# Side-chain swaps in an antibody Fv against a Caulobacter DUF6894 protein

The target is a DUF6894 domain-containing protein from Caulobacter.

Target sequence: MPRFHFEAQGSERFPDPEGVELRNLTAARREAARLAAALVRDYPEVFAEPRSWRMCILDDDGNTLEAQPFDALDLKPNANDD

Starting Fv, with heavy (HC) and light (LC) chains each numbered sequentially: VH: QVQLVQSGAEVKKPGSSVKVSCKASGGSISGLIISWVRQAPGQGLEWMGWIYHNRGLENYAQKFQGRVIITADESSNTAYMELNSLKSEDTAVYYCAKIMFTIIGGRLDYLGNPLDIWGQGTMVTVSS VL: DIVLTQTPLSLPVSLGDQASISCRSSQSLVDSNGNNVLHWYLQKPGQSPKLLIYKASNRDSGVPDRFSGSGSGTDFTLKISRVEAEDLGVYFCSQTLQNHPITFGAGTKLELK

This is the structural model for those sequences.
């Protein structure tokens, strides 16, 4: 399975050196949304302005495949389809 | 992007003190872990201590214990390093730098991480 | 304190050469999570250090892939596959093992022959 890395970018850069093996980019988008939501929930003082933060999906070579604001990730898949 | 901007060069006499400032922009100083590292002319790097203001934590290298005071001020978004009882061997460039945070297992982590953003350095010269 | 010994201290090269720098630690740098907490920095004249490699083998953002880090435990290596002019300067290894003061190697000066 391909490996994806989830890097948060805003006032700082929080890389994900380990990454996680996921079936495809669709699975990676779902994981990006889950991670962004968890970070906002667990670290509200860091992510007080979620729209100023982006979740970046990188491949194992370090190429950025997608980057979306934290608040846009919750809306990217249709809420009814999730 | 977080940036760290330090105060200007200083010339000091032996026995005096120096207080170097490190102002953060693009992020809150109290949420950063700020280390102070010095470099004597033509020499290597020497870690002095760190502060994590939000957690009320600080740590000093044994060599500097009792002579160095590291503080942070939320209202000015500035960290400080004060070195007392200056000697000629304290002549160095003093850097502030922040510890990198990473995402590990869905959480933010800083343990074992490097210094990823450095201030520009402050030359402190101690001479009679 | 954990002592880091770099070799060589001076490394004269021609542009396009491969370069290899060693960092040896006085004790294991494997932390409780299994990570090798050994990092590499480049300092160019008149500049602050810049992070290149963290936790032995991870390139920081924007670092060219001609830089690679390897090793584990006590023995670590930084390699530059084809040296460019912008790579000249002093390379430091550093360790951040938990409950230890941060320490640095003495540096390796990469310079033209």
């Amino acid at each position: 399975m391909p490996r994806f890395h989830f890097e948060a970018q805003g006032s700082e850069r929080f890389p994900d050196p380990e990454g996680v093996e996921l079936r495809n980019l669709t699975a990676a988008r779902r994981e990006a949304a889950r991670l962004a939501a968890a970070l906002v929930r667990d670290y509200p003082e860091v992510f007080a302005e979620p729209r100023s933060w982006r979740m970046c999906i990188l491949d194992d070579d370090g190429n950025t495949l997608e980057a979306q604001p934290f608040d846009a990730l919750d809306l990217k898949p249709n809420a009814n389809d999730d | 992007q977080v940036q760290l901007v330090q105060s200007g060069a200083e010339v000091k006499k032996p026995g005096s003190s120096v207080k170097v400032s490190c102002k953060a922009s693009g992020g809150s100083i109290s949420g950063l872990i700020i280390s102070w590292v010095r470099q004597a002319p033509g020499q290597g790097l020497e870690w002095m201590g760190w502060i994590y203001h939000n957690r009320g934590l600080e740590n000093y290298a044994q060599k500097f214990q009792g002579r160095v005071i590291i503080t942070a001020d939320e209202s000015s978004n500035t960290a400080y390093m004060e070195l007392n009882s200056l000697k000629s061997e304290d002549t160095a460039v003093y850097y502030c730098a922040k510890i990198m945070f990473t995402i590990i297992g869905g959480r933010l982590d800083y343990l074992g991480n490097p210094l990823d953003i450095w201030g520009q350095g402050t030359m402190v010269t101690v001479s009679s | 304190d954990i002592v880091l010994t770099q070799t060589p201290l001076s490394l004269p090269v021609s542009l396009g050469d491969q370069a290899s720098i060693s960092c040896r630690s006085s004790q294991s740098l494997v932390d409780s999570n299994g990570n090798n907490v050994l990092h590499w920095y480049l300092q160019k004249p008149g500049q602050s250090p810049k992070l290149l490699i963290y936790k032995a083998s991870n390139r920081d953002s924007g670092v060219p892939d001609r830089f690679s880090g390897s090793g584990s435990g006590t023995d670590f290596t930084l390699k530059i596959s084809r040296v460019e002019a912008e790579d000249l300067g002093v390379y430091f290894c550093s360790q951040t093992l938990q409950n230890h003061p941060i320490t640095f190697g003495a540096g390796t000066k990469l310079e033209l022959k």

All structures and binding outcomes here are computational predictions, and none has been measured.

## CDR-H3 and the neighbouring light-chain framework

What happens when HC I104N puts a polar amide in place of an isoleucine in CDR-H3?

Result: The design ranks about the same as the starting Fv, which remains the reference, meaning the best design so far and the one each swap is made on. HC I104 rests against target P17 and E18, whereas asparagine finds no lasting partner. Next door, HC I103 shifts from target L35 to A8. The packing at position 104 therefore seems dispensable.

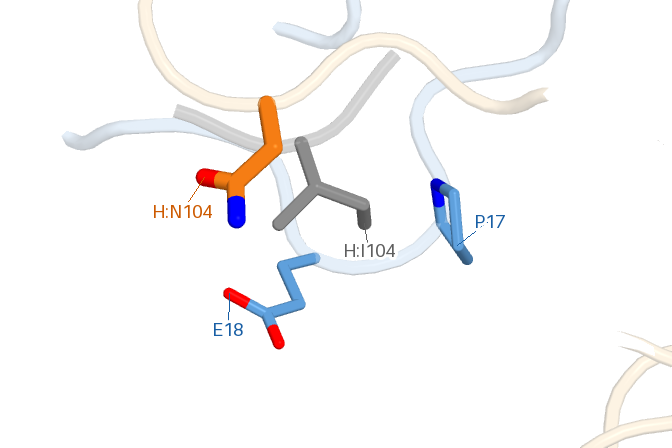
HC I104N beside target P17 and E18, with the old side chain in gray, the new one in orange and target residues in blue. The close-ups each come from a single predicted structure, whose polar contacts are dashed; a bond that most other predictions lack is treated as absent in the text.

How does an aromatic ring fare further along CDR-H3, with HC L108F?

Result: Computed binding goes down, and leucine stays. HC L108 nestles among target F14, L39, Y43, V46 and F47, and its backbone hydrogen-bonds to Y43. Phenylalanine keeps all of this except L39, which HC I103 picks up while leaving target L35. The patch is hydrophobic, but a larger, flat ring may suit its shape less well.

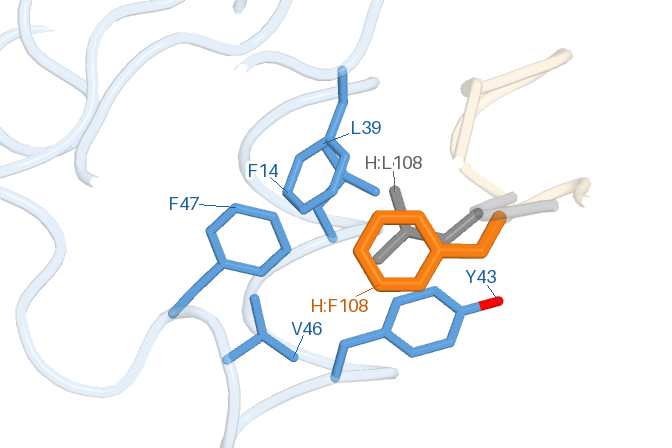
HC L108F among target F14, L39, Y43, V46 and F47.

What does LC Y54R, a framework swap from tyrosine to arginine, do?

Result: The design ranks far worse than the reference and is dropped. LC Y54 lies against target P17, a familiar pairing of an aromatic face with a proline ring. With arginine, the complex cannot be modelled reliably, so its contacts are unknown. Losing that ring pairing is one plausible cause.

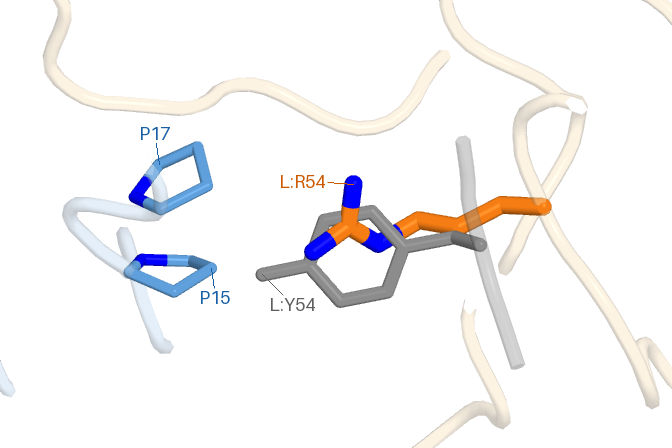
LC Y54R with target P15 and P17.

What if HC I103K brings a positive charge into CDR-H3?

Result: Predicted binding is weaker, so the swap is not kept. HC I103 touches target F14 and L35 and shares a backbone hydrogen bond with P15. Lysine preserves that bond, lies against target F6, D16 and L39, hydrogen-bonds to the F6 backbone and forms a salt bridge with D16. Meanwhile, HC L108 loses target V46. The new polar bonds probably fail to repay the cost of stripping water from a charge in largely hydrophobic surroundings.

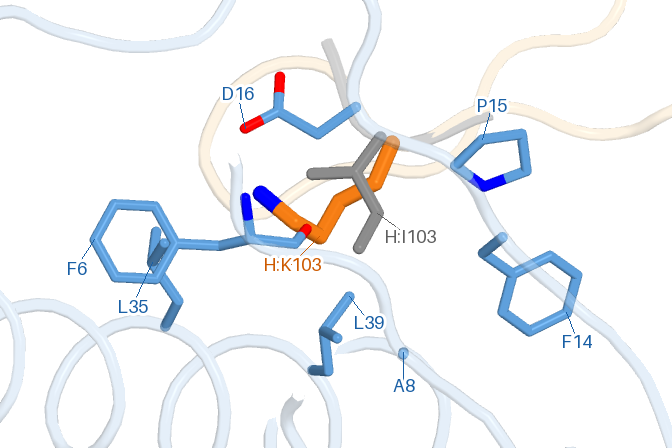
HC I103K with target F6, A8, F14, P15, D16, L35 and L39.

## Across the heavy-chain loops

How does the design respond to HC L32W, which places tryptophan in CDR-H1?

Result: Computed binding goes up, and this design becomes the reference. HC L32 only grazes target E12, while tryptophan both presses against it and hydrogen-bonds to it. In exchange, HC K98 loses its packing and salt bridge with E12, and HC V2 loses its backbone hydrogen bond with target S11. The indole offers a broad surface together with a hydrogen-bond donor, which may serve this loop glutamate well enough to outweigh those losses.

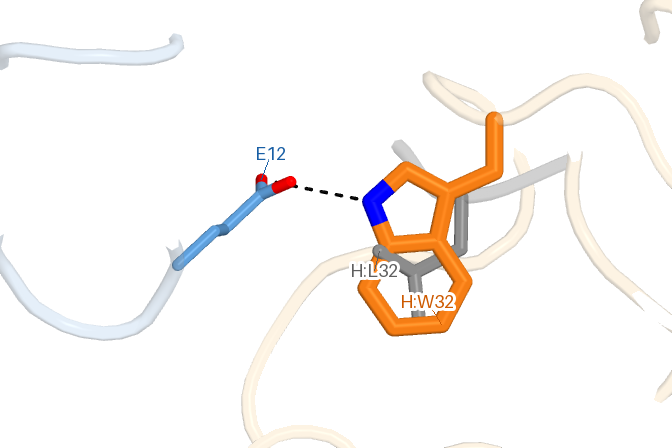
HC L32W next to target E12.

With HC W32 in place, what follows from HC T102Y in CDR-H3?

Result: The design underperforms in silico by a wide margin, and threonine stays. HC T102 sits against target P15 and P17. The tyrosine version yields no trustworthy bound arrangement to compare. Its ring may be too bulky for a spot so close to the target's loop, just beside the backbone bond between HC I103 and target P15.

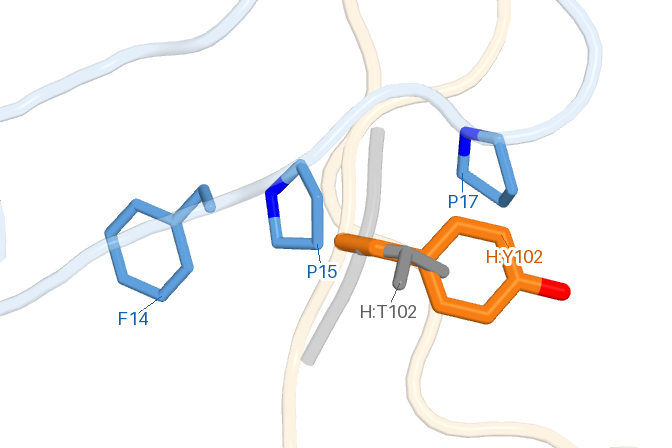
HC T102Y with target F14, P15 and P17.

What is the effect of HC N54T, an exchange of small polar residues in CDR-H2?

Result: Predicted binding is much weaker, and the reference stands. Neither asparagine nor threonine holds a stable contact with the target. Elsewhere, HC I104 loses target P17, the HC G26 backbone gains a hydrogen bond to target S11, and HC K98 regains its salt bridge with target E12. These shifts do not explain so large a drop, though asparagine might help shape its own loop.

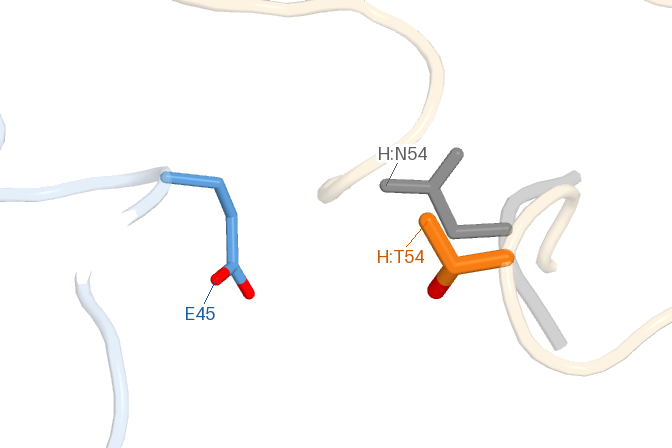
HC N54T with target E45.

How does tyrosine do in the middle of CDR-H3, as HC I103Y?

Result: Computed binding goes down sharply, and the swap is discarded. In the reference, HC I103 leans on target F14 and pairs its backbone with P15. With tyrosine, the placement of the Fv is too uncertain to read contacts from. A rigid ring with a polar tip may be hard to house at this hydrophobic site, where lysine also fares poorly.

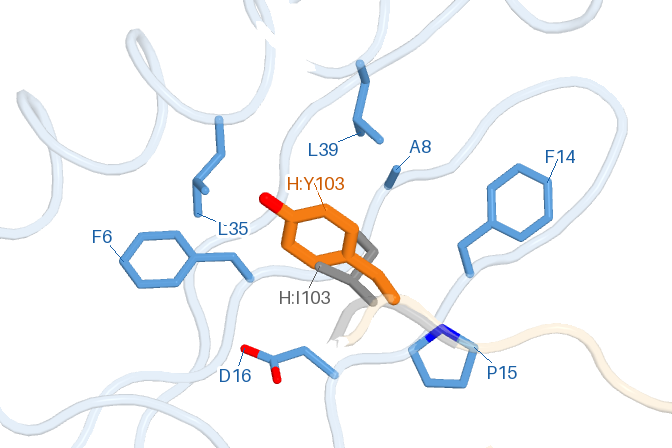
HC I103Y with target F6, A8, F14, P15, D16, L35 and L39.

What comes of HC R107V, which trades a long, charged CDR-H3 side chain for a short, branched one?

Result: It ranks worse than the reference, so arginine is retained. Both residues merely brush target Y43. The HC G26 backbone gains a hydrogen bond to target S11, and HC I103 reaches target A8, so the contacts give no clear reason for the decline.

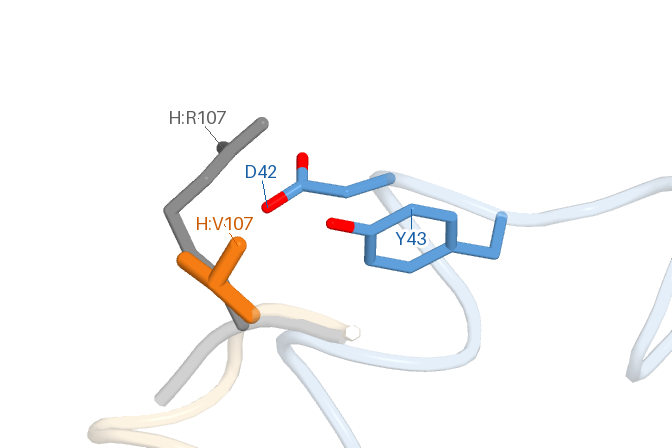
HC R107V near target D42 and Y43.

## The rim and the hydrophobic patch

Where does LC N58G, which removes a side chain from CDR-L2, leave the design?

Result: Predicted binding is weaker, and the swap is left behind. LC N58 makes only glancing contact with target P17, and glycine has no persistent contact at all. So faint a touch hardly accounts for the outcome. Glycine may also loosen the loop near LC Y54 and D60, which do meet the target.

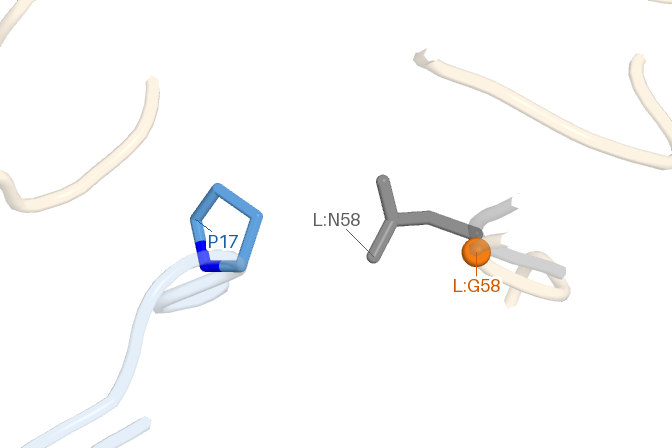
LC N58G near target P17.

What happens when HC I103L moves the branch point of this CDR-H3 side chain?

Result: The design outperforms the reference in silico and replaces it, carrying HC W32 along. Isoleucine touches target F14, whereas leucine reaches F6 and M55 on the target's strands and L39 on its helix. The backbone bond with target P15 survives, and the backbones of HC V2 and G26 gain hydrogen bonds to target S11. Set beside lysine and tyrosine, this suggests that the site prefers an aliphatic side chain, with leucine's shape fitting better than isoleucine's.

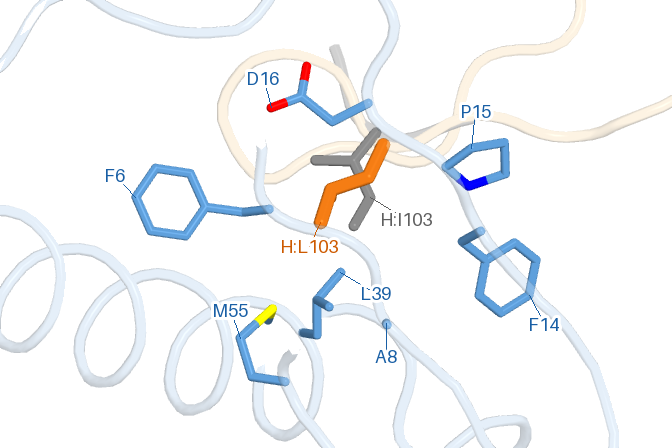
HC I103L with target F6, A8, F14, P15, D16, L39 and M55.

On a reference carrying HC W32 and L103, what does HC G31N do in CDR-H1?

Result: Computed binding is essentially unchanged, and glycine stays. HC G31 has no regular partner on the target, while asparagine reaches target V46. However, HC V2 loses its backbone bond with target S11, and HC M100 parts from target P15. The gain and the losses may cancel.

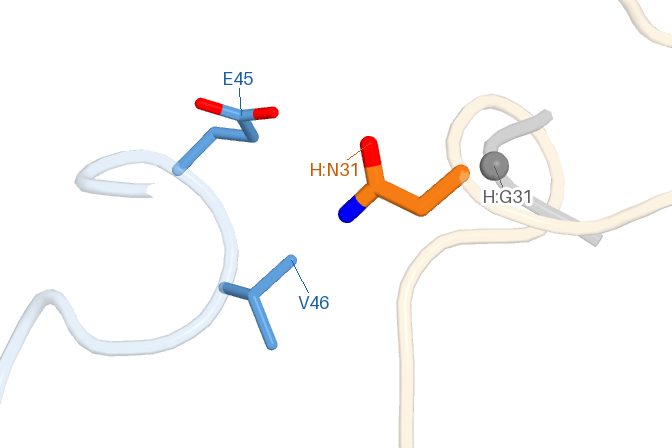
HC G31N with target E45 and V46.

How does glycine compare with arginine in CDR-H3, in the swap HC R107G?

Result: This design underperforms in silico and is not taken forward. Arginine skims target Y43, and glycine is similarly marginal against L39 and Y43. Along the loop, HC M100 loses target P15, and HC I104 loses P17 and E18. Since valine also ranks worse here, arginine may contribute through loop shape or through long-range attraction to an acidic target.

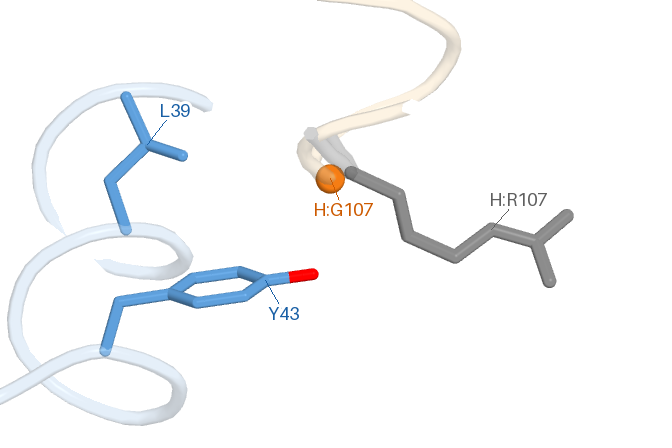
HC R107G near target L39 and Y43.

What if HC T102D places a carboxylate in CDR-H3?

Result: The design ranks far worse, and threonine is kept. Aspartate touches target P15 and P17 just as threonine does, although HC L103 loses target M55. A negative charge may be costly against these prolines and near the target's acidic D16 and E18. Together with the tyrosine design, this points to a need for a small, uncharged residue.

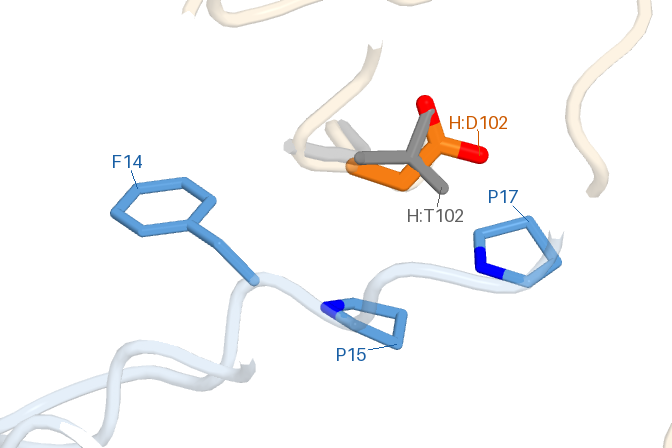
HC T102D with target F14, P15 and P17.

What does adding a positive charge to CDR-L1 with LC N33K do?

Result: Predicted binding holds about level, and the reference is unchanged. Neither asparagine nor lysine settles against the target, so the charge probably stays in solvent.

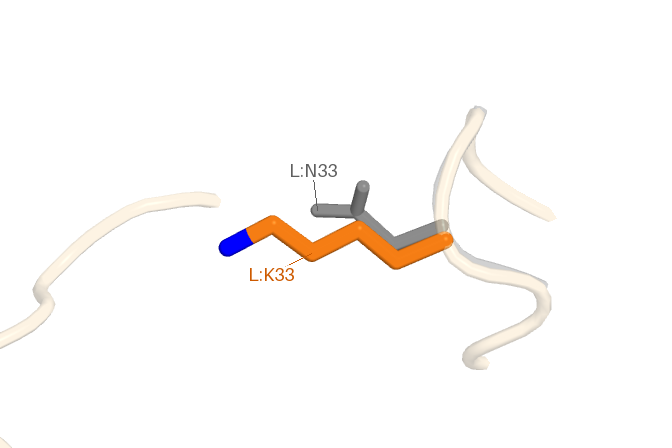
LC N33K, with no target residue close enough to be drawn.

## The whole interface

The best design overall carries HC L32W and HC I103L. It ranks far better than the starting Fv, and its interface is predicted with confidence.

Final sequence: VH: QVQLVQSGAEVKKPGSSVKVSCKASGGSISGWIISWVRQAPGQGLEWMGWIYHNRGLENYAQKFQGRVIITADESSNTAYMELNSLKSEDTAVYYCAKIMFTLIGGRLDYLGNPLDIWGQGTMVTVSS VL: DIVLTQTPLSLPVSLGDQASISCRSSQSLVDSNGNNVLHWYLQKPGQSPKLLIYKASNRDSGVPDRFSGSGSGTDFTLKISRVEAEDLGVYFCSQTLQNHPITFGAGTKLELK

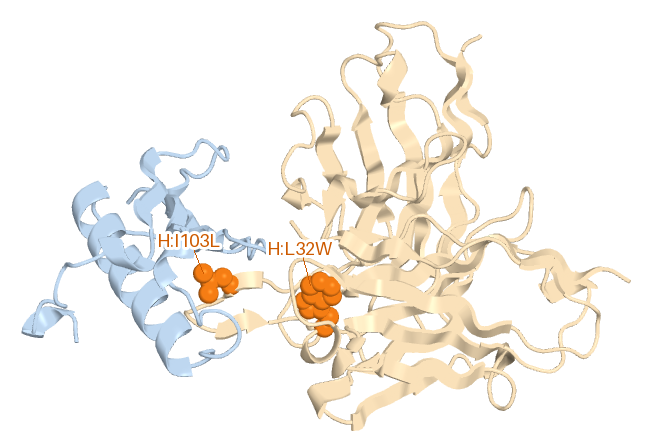
The final complex, with the target in pale blue, the binder in pale orange and the side chains from HC L32W and I103L as orange spheres.

The predictions favor a binder that follows the target's loop from S11 to E18 while setting aliphatic side chains into the adjoining hydrophobic patch. CDR-H3 carries most of this interface. Leucine is the preferred residue of those tried at HC 103, against target F6, L39 and M55, and at HC 108, against target F14, L39 and Y43. Their backbones hydrogen-bond to target P15 and Y43, respectively. Small, neutral HC T102 suits target P15 and P17.

Around that core, the predictions favor tryptophan at HC 32 to cover and hydrogen-bond target E12, and tyrosine at LC 54 against target P17. HC F101 on target F14 and the salt bridge from LC D60 to target R13 are also present, though no swap tests them.

The swaps to avoid are those that put a charge or an aromatic ring at HC 102 or 103, phenylalanine at HC 108, or arginine at LC 54. HC N54, HC R107 and LC N58 are best retained despite having little or no contact with the target, while HC 31, HC 104 and LC 33 accept the swaps tried with no clear change in predicted binding.